# Nanobody variants against a PriB/PriC domain protein

The target is the primosomal replication protein PriB/PriC domain protein from Alteromonadales.

Target sequence: MTKTQCQQMIDAYFQAELDVLDGKQTTINGKTMTTEDLAEIRAGRLEWERRINAFSRPQGGIKLASFN

Starting nanobody, numbered sequentially along the chain: QVQLVESGGGLVQPGGSLRLSCVASGFTGDPFSSWYMGWFRQAPGKEREGLSLINSVGPIITSYSDSVKGRFTISRDNAKNTVYLQMNSLKPEDTAVYYCARLERFSLSESDVDYWGQGTQVTVSS

This is the structural model for those sequences.
């Protein structure tokens, strides 16, 4: 899965939250989401944000806000 | 170049069902599995409206407009480069040309569509 695909998942989860708040029918893995599921939707977005950050490599030989 | 070809339209009685298919082909920098896909329709004398969305890979997220929620189901088969729309409990007001679309954003706005299919006619009439 590419960084672009991870970003697309982040964006899709963001829109899913907005759609649920707007009253549209939104499903995730076959489960119909309601306003009671907003925390689960947000947790999904945050998981993909963690995954996209894992694609980023620290710059080799560069010390960012570190002891060096 | 991206090509989207719909099929499965036709004449059906009220309360009936149809399954639309949309086969994607053509070269892009991105594989089909990375595409947002959606279905839109345009009834005579009306503006084109967004009906349903499905995301790319990963956990499958789908969204449906109020006009079709509970009746229509979008799905995809990435191995066949195909997206589907299962339409149940059809009503005369569902009569329209149905378009499959690739979206730049995960939204039901036609302004976010970058590639349109040619459309398939669905007619719901007793």
């Amino acid at each position: 899965m590419t960084k672009t695909q991870c970003q697309q998942m982040i964006d899709a989860y963001f829109q899913a939250e907005l759609d649920v708040l707007d009253g549209k029918q939104t499903t995730i893995n076959g489960k119909t989401m309601t306003t009671e599921d907003l925390a689960e939707i947000r947790a999904g977005r945050l998981e993909w944000e963690r995954r996209i950050n894992a694609f980023s490599r620290p710059q080799g030989g560069i010390k960012l806000a570190s002891f060096n | 170049q991206v090509q989207l070809v719909e099929s499965g339209g036709g004449l059906v009685q009220p309360g009936g069902s149809l399954r639309l298919s949309c086969v994607a082909s053509g070269f892009t920098g991105d594989p089909f599995s990375s595409w947002y896909m959606g279905w839109f329709r345009q009834a005579p004398g009306k503006e084109r409206e967004g009906l349903s969305l499905i995301n790319s890979v990963g956990p499958i997220i789908t969204s449906y407009s109020d006009s079709v929620k509970g009746r229509f189901t979008i799905s995809r088969d990435n191995a066949k480069n195909t997206v589907y729309l299962q339409m149940n409990s059809l009503k005369p007001e569902d009569t329209a040309v149905y378009y499959c679309a690739r979206l730049e954003r995960f939204s039901l706005s036609e302004s976010d569509v970058d590639y349109w299919g040619q459309g398939t006619q669905v007619t719901v009439s007793s």

All structures and binding effects described here are computed rather than measured.

## 1. What does I61W do to binding?

In the starting design, our first reference, binder Ile61 in CDR2 rests against the target's helical Ala12 and Tyr13 and strand residue Ile28. Tryptophan is predicted to impair binding severely. The variant has no reliable pose, probably because the large ring cannot fit between helix and strand.

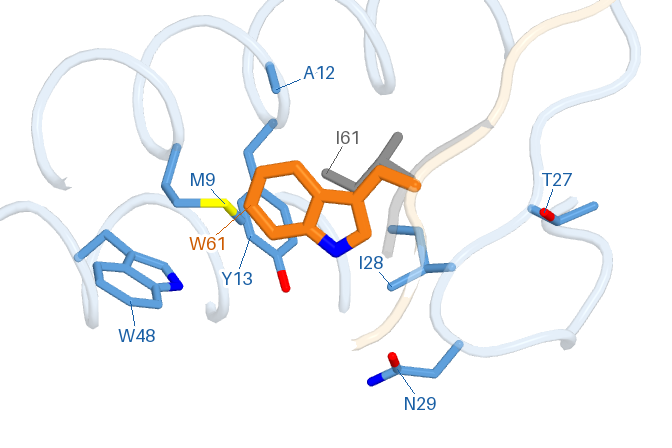
I61W overlaid on the reference pose near target Ala12, Tyr13 and Ile28, with the old side chain gray, the new one orange and target residues blue. The close-ups each come from a single predicted structure, whose polar contacts are dashed; a bond that most other predictions lack is treated as absent in the text.

## 2. How do Y36R and L103G fare together?

Binder Tyr36 in CDR1 lies against target Gln8 and hydrogen-bonds to its backbone, while Leu103 in CDR3 has no consistent target contact. The pair is computed to be unfavorable, and its placement is uncertain. Losing the aromatic ring or loosening CDR3 could be responsible, but the two effects cannot be separated.

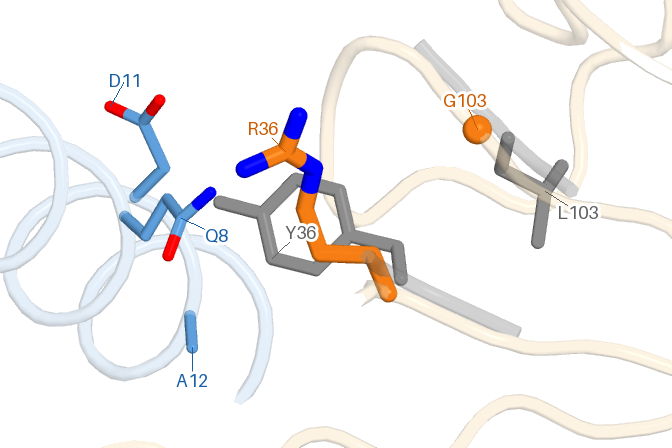
Y36R and L103G with target Gln8, Asp11 and Ala12.

## 3. What happens with F106M?

Binder Phe106 in CDR3 covers Ala12 and Gln15 on the target helix. Predicted affinity is lower with methionine, and no dependable pose emerges. A flexible chain may cover this patch less well than a flat ring.

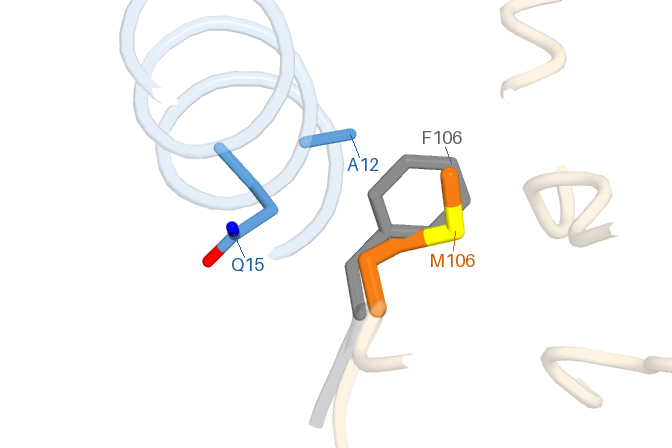
F106M beside target Ala12 and Gln15.

## 4. Does I60S help or hurt?

Binder Ile60 in CDR2 hydrogen-bonds through its backbone to target loop residue Asn29. Serine is expected to hurt. The pose is unresolved, and serine could in principle make the same bonds, so isoleucine's branched side chain may serve to keep the backbone extended.

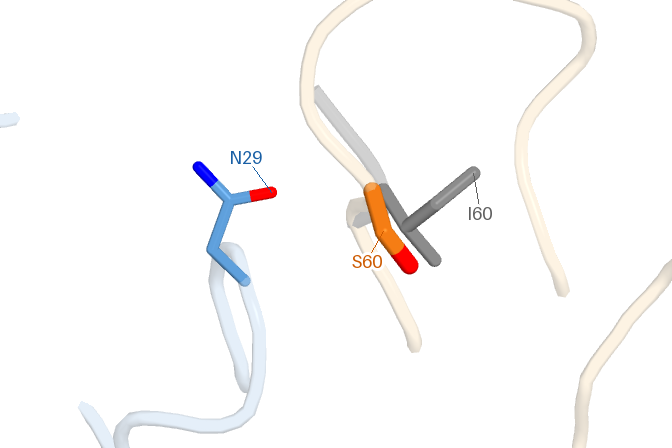
I60S beside target Asn29.

## 5. What is the effect of I61L?

This mutation swaps binder Ile61, which touches target Ala12, Tyr13 and Ile28, for its isomer. The swap is computed to be strongly unfavorable, with no trustworthy pose. Since size and hydrophobicity hardly change, the position of the branch probably matters.

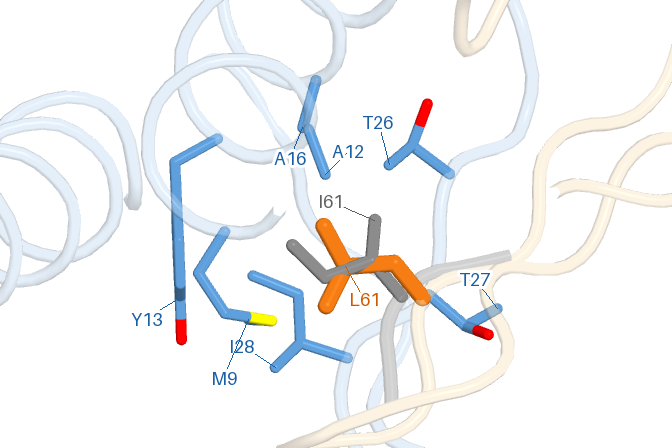
I61L among target Ala12, Tyr13, Ala16 and Ile28.

## 6. How does G58L compare with the reference?

Binder Gly58 in CDR2 only grazes target Met9 and Trp48. Leucine is predicted to impair binding. Its contacts cannot be assigned with confidence, but it may crowd the loop or alter its turn despite the hydrophobic neighbors.

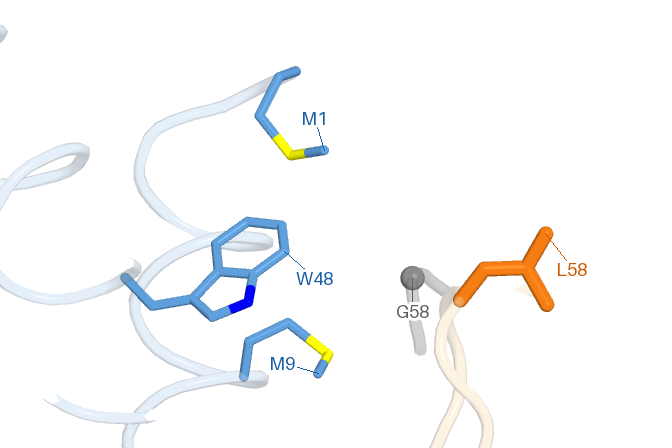
G58L near target Met1, Met9 and Trp48.

## 7. What follows from I61E?

Glutamate puts a negative charge where binder Ile61 meets target Ala12, Tyr13 and Ile28. Predicted affinity is far lower, and the binder cannot be placed reliably. Burying a carboxylate in this largely nonpolar site is likely to be costly.

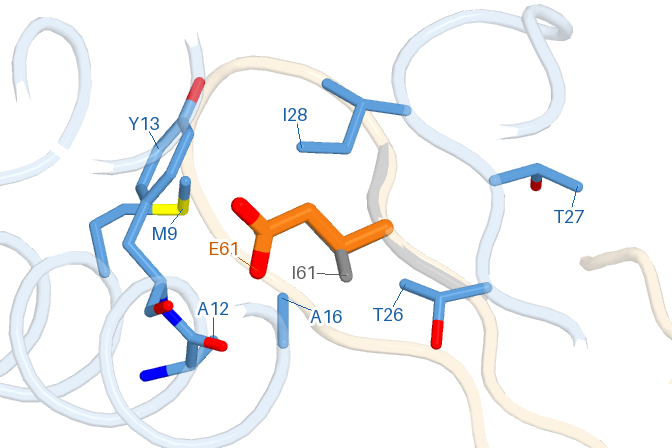
I61E overlaid on the reference pose, with target Ala12, Tyr13 and Ile28.

## 8. What do S34E and P59M do in combination?

The backbone of binder Ser34 in CDR1 hydrogen-bonds to target Gln8, and Pro59 in CDR2 sits against target Met9 and Trp48. Together the mutations are expected to hurt greatly. No clear pose shows why, and either the added charge or the loss of proline's rigidity could contribute.

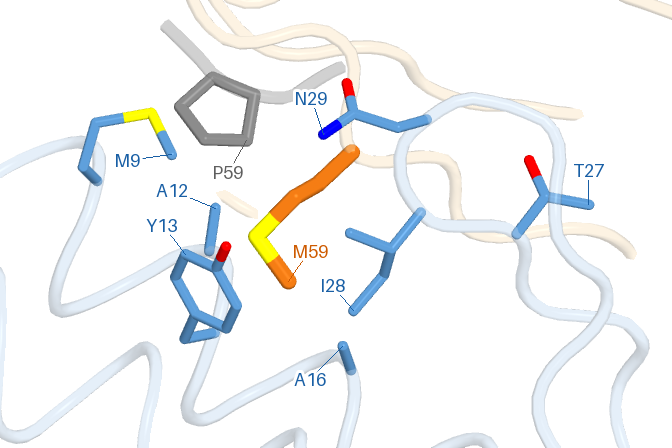
P59M overlaid on the reference pose near target Met9, Tyr13 and Asn29.

## 9. How does F106L fare?

Leucine replaces the ring of binder Phe106 over target Ala12 and Gln15. This is computed to be unfavorable and leaves the pose in doubt. Taken with F106M, it suggests that the patch prefers a broad aromatic face to an aliphatic chain.

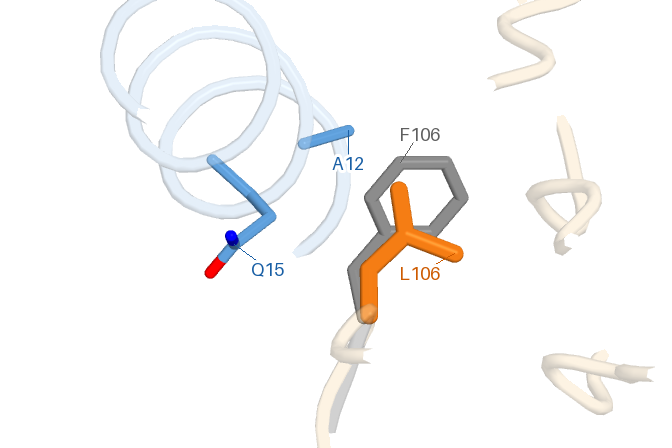
F106L beside target Ala12 and Gln15.

## 10. What does S34N do to binding?

Binder Ser34 bonds to target Gln8 through its backbone alone. Asparagine is predicted to improve binding, and this variant becomes the reference. Asn34 keeps the backbone bond and adds a hydrogen bond to target Gln5, probably because its longer amide side chain reaches a partner that serine cannot.

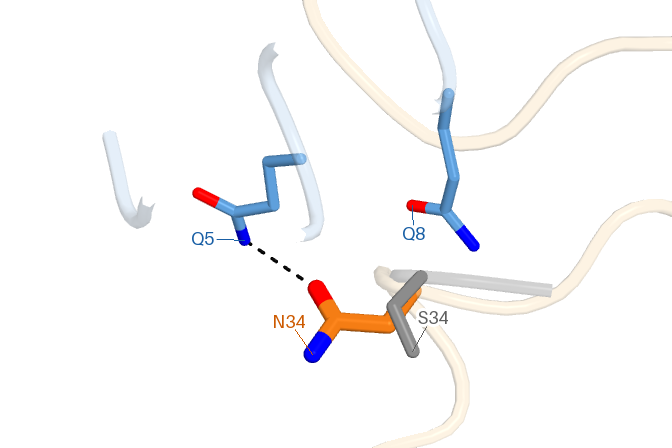
S34N with target Gln5 and Gln8.

## 11. What happens when S33N accompanies G58P?

Binder Ser33 in CDR1 makes no lasting target contact, and binder Gly58 brushes target Met9. Predicted affinity is higher, so both mutations enter the reference.

Asn33 lightly touches target Gln5, Pro58 still only brushes Met9, and binder Val57 loses its packing against Gln5. These contacts hardly explain the gain. Proline might steady the loop in a way leucine cannot, but neither mutation is tested alone.

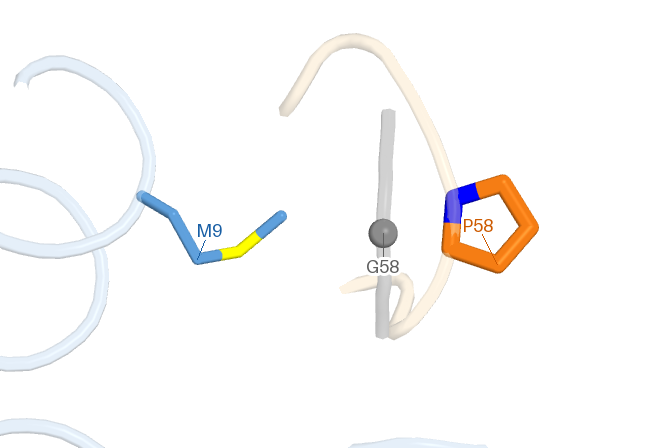
G58P beside target Met9.

## 12. Does N55Y help or hurt?

Binder Asn55 in CDR2 makes only glancing contact with target Met9 and Ala12. Tyrosine is expected to hurt badly. Yet it presses against target Gln8 and Met9, while binder Val57 and Ile61 gain contact with Met9, and binder Pro59 with target Ile28. The added packing does not account for the result; perhaps asparagine supports the shape of CDR2.

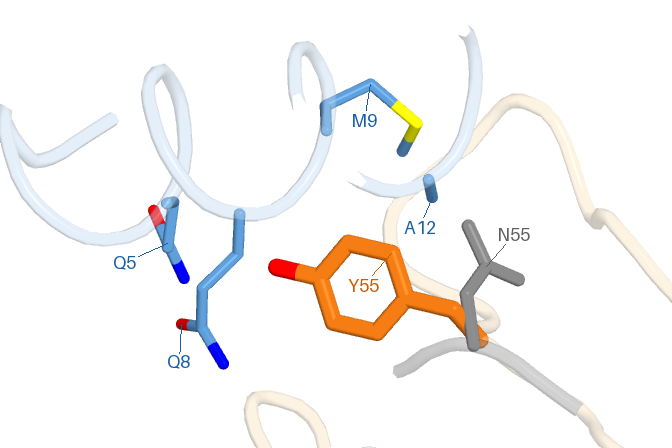
N55Y with target Gln5, Gln8, Met9 and Ala12.

## 13. What is the effect of I61N?

An amide of similar size replaces binder Ile61 against target Ala12, Tyr13 and Ile28. The mutation is predicted to impair binding sharply, and no convincing pose results. Even an uncharged polar group seems poorly suited to this site.

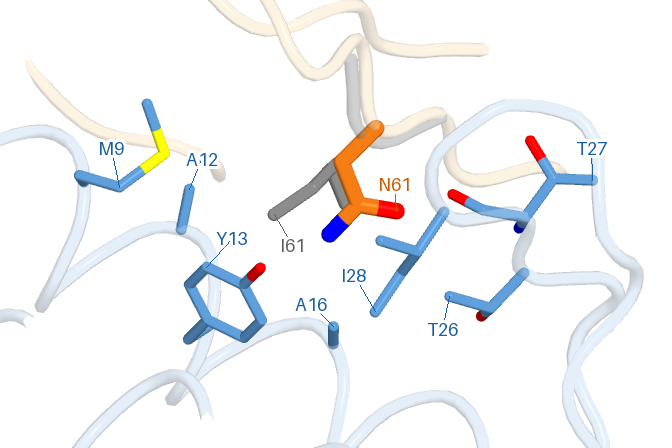
I61N overlaid on the reference pose among target Ala12, Tyr13 and Ile28.

## 14. How do N34T and I61L fare together?

Binder Asn34 hydrogen-bonds to target Gln5 and Gln8, while binder Ile61 nestles against target Ala12, Tyr13 and Ile28. For this pair, predicted affinity is much lower.

Thr34 keeps the backbone bond to Gln8 but loses the bond to Gln5, which now bonds to the backbone of binder Asn33. Leu61 retains isoleucine's partners. Its poor showing alone in variant 5 makes it a likely contributor, and suggests that touching the same residues need not mean fitting equally well.

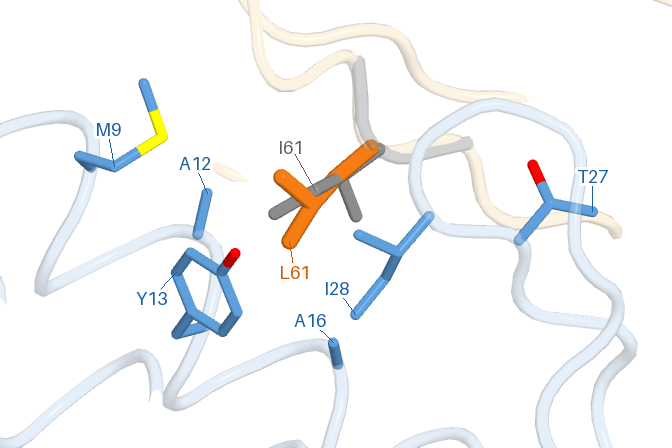
I61L with target Ala12, Tyr13 and Ile28.

## 15. What follows from L108W?

Binder Leu108 in CDR3 leans on target loop residue Lys24. Tryptophan is computed to be favorable and joins the reference. It keeps the Lys24 contact and both touches and hydrogen-bonds to target Asp19, against which binder Ser63 now also packs. The indole probably suits this site because it combines a broad surface with an NH donor for the carboxylate.

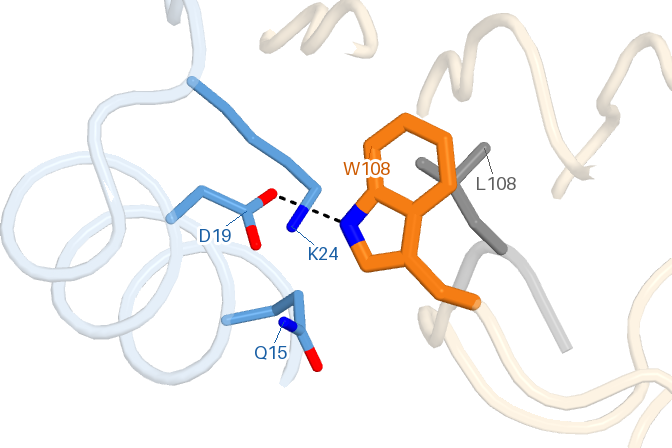
L108W with target Gln15, Asp19 and Lys24.

## 16. How does S56H compare with the reference?

Binder Ser56 in CDR2 scarcely reaches target Gln8. Histidine is expected to help and is carried forward. It hydrogen-bonds to the backbone of target Gln5 and lies against Gln5, Gln8 and Met9, while binder Asn33 gains a backbone bond to Gln5. The polar ring appears to fill space along the helix that serine leaves open.

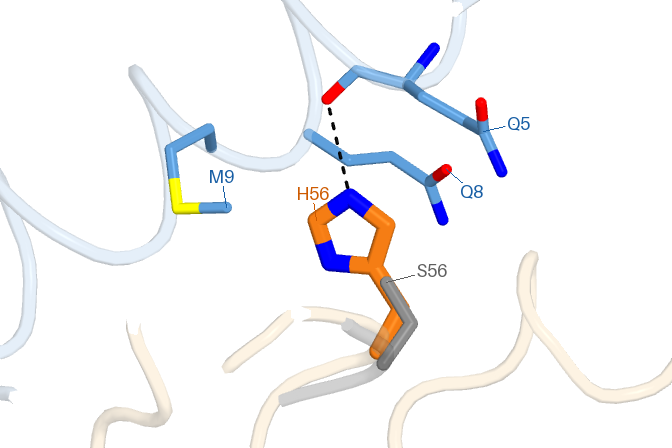
S56H with target Gln5, Gln8 and Met9.

## 17. What does T62S do to binding?

Binder Thr62 in CDR2 pairs backbone to backbone with target strand residue Thr27 and also bonds to it through its side chain. Predicted affinity is essentially unchanged, and the reference keeps threonine. Ser62 retains only the backbone pairing, which suggests that this is the more important interaction.

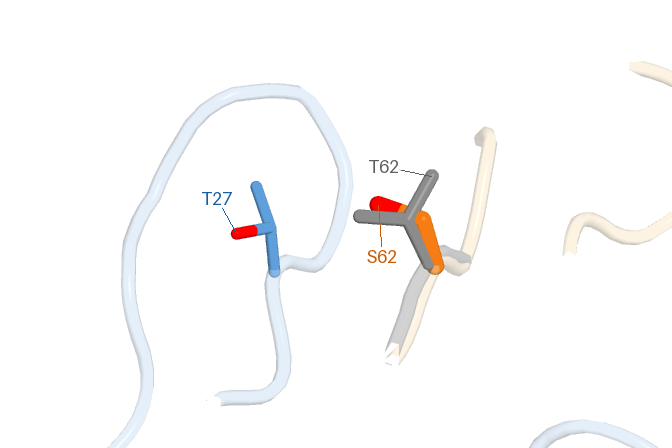
T62S beside target Thr27.

## 18. What happens with N55S?

Serine shortens binder Asn55, which sits at the edge of contact with target Met9 and Ala12. The mutation is computed to be highly unfavorable. Ser55 has no persistent target contact, and binder His56 trades its bond to the target Gln5 backbone for one to Gln8. With both a larger and a smaller replacement faring poorly, asparagine may be organizing the neighboring loop.

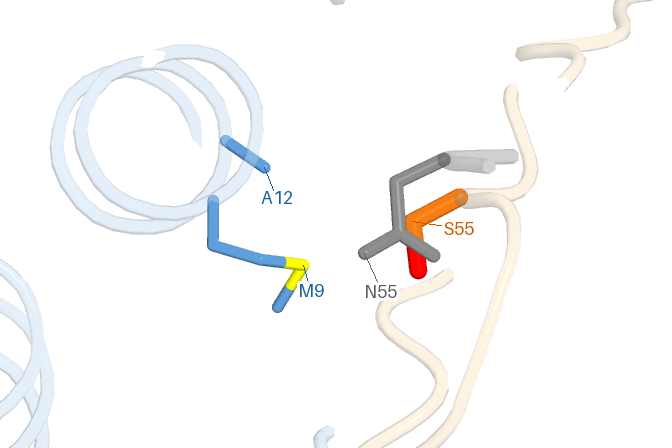
N55S near target Met9 and Ala12.

## The overall best design and what the target wants

Variant 16 ranks best, carrying S33N, S34N, S56H, G58P and L108W. Its predicted affinity is far higher than that of the starting design, and its interface is modelled with confidence.

Final sequence: QVQLVESGGGLVQPGGSLRLSCVASGFTGDPFNNWYMGWFRQAPGKEREGLSLINHVPPIITSYSDSVKGRFTISRDNAKNTVYLQMNSLKPEDTAVYYCARLERFSWSESDVDYWGQGTQVTVSS

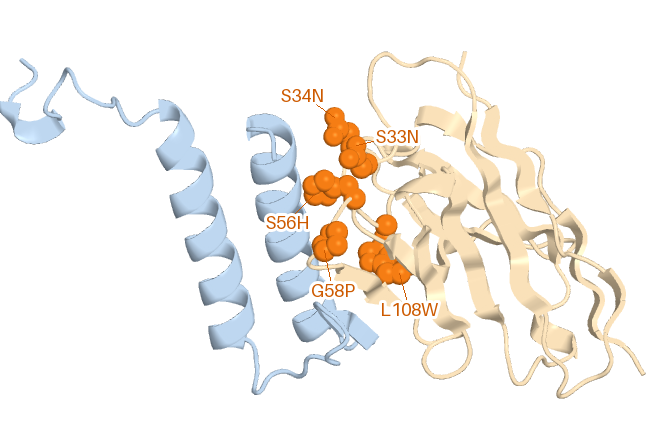
The final complex, with the target pale blue, the binder pale orange and side chains that differ from the start as orange spheres.

The predictions favor a binder that pairs with the target's strand while covering the adjacent helix. Binder Ile60, Thr62 and Tyr64 bond backbone to backbone with target Asn29, Thr27 and Gln25, and framework residues Ser63, Lys69 and Gly70 add hydrogen bonds nearby. Serine is tolerated at binder position 62 but disfavored at 60. Between strand and helix, position 61 calls for isoleucine's nonpolar, beta-branched shape.

Along the helix, the predictions favor an amide at binder position 34 and a polar ring at 56 for target Gln5 and Gln8. They also favor phenylalanine at 106 over target Ala12 and Gln15, and tryptophan at 108 for target Asp19 and Lys24. Binder Asn33, Tyr36, Pro58 and Pro59 belong to the preferred design, although the evidence for each comes from paired mutations.

The changes to avoid, by these predictions, are bulk, polarity or altered branching at binder position 61, aliphatic replacements for Phe106, and leucine at 58. Binder Asn55 is also best retained, however little it touches the target.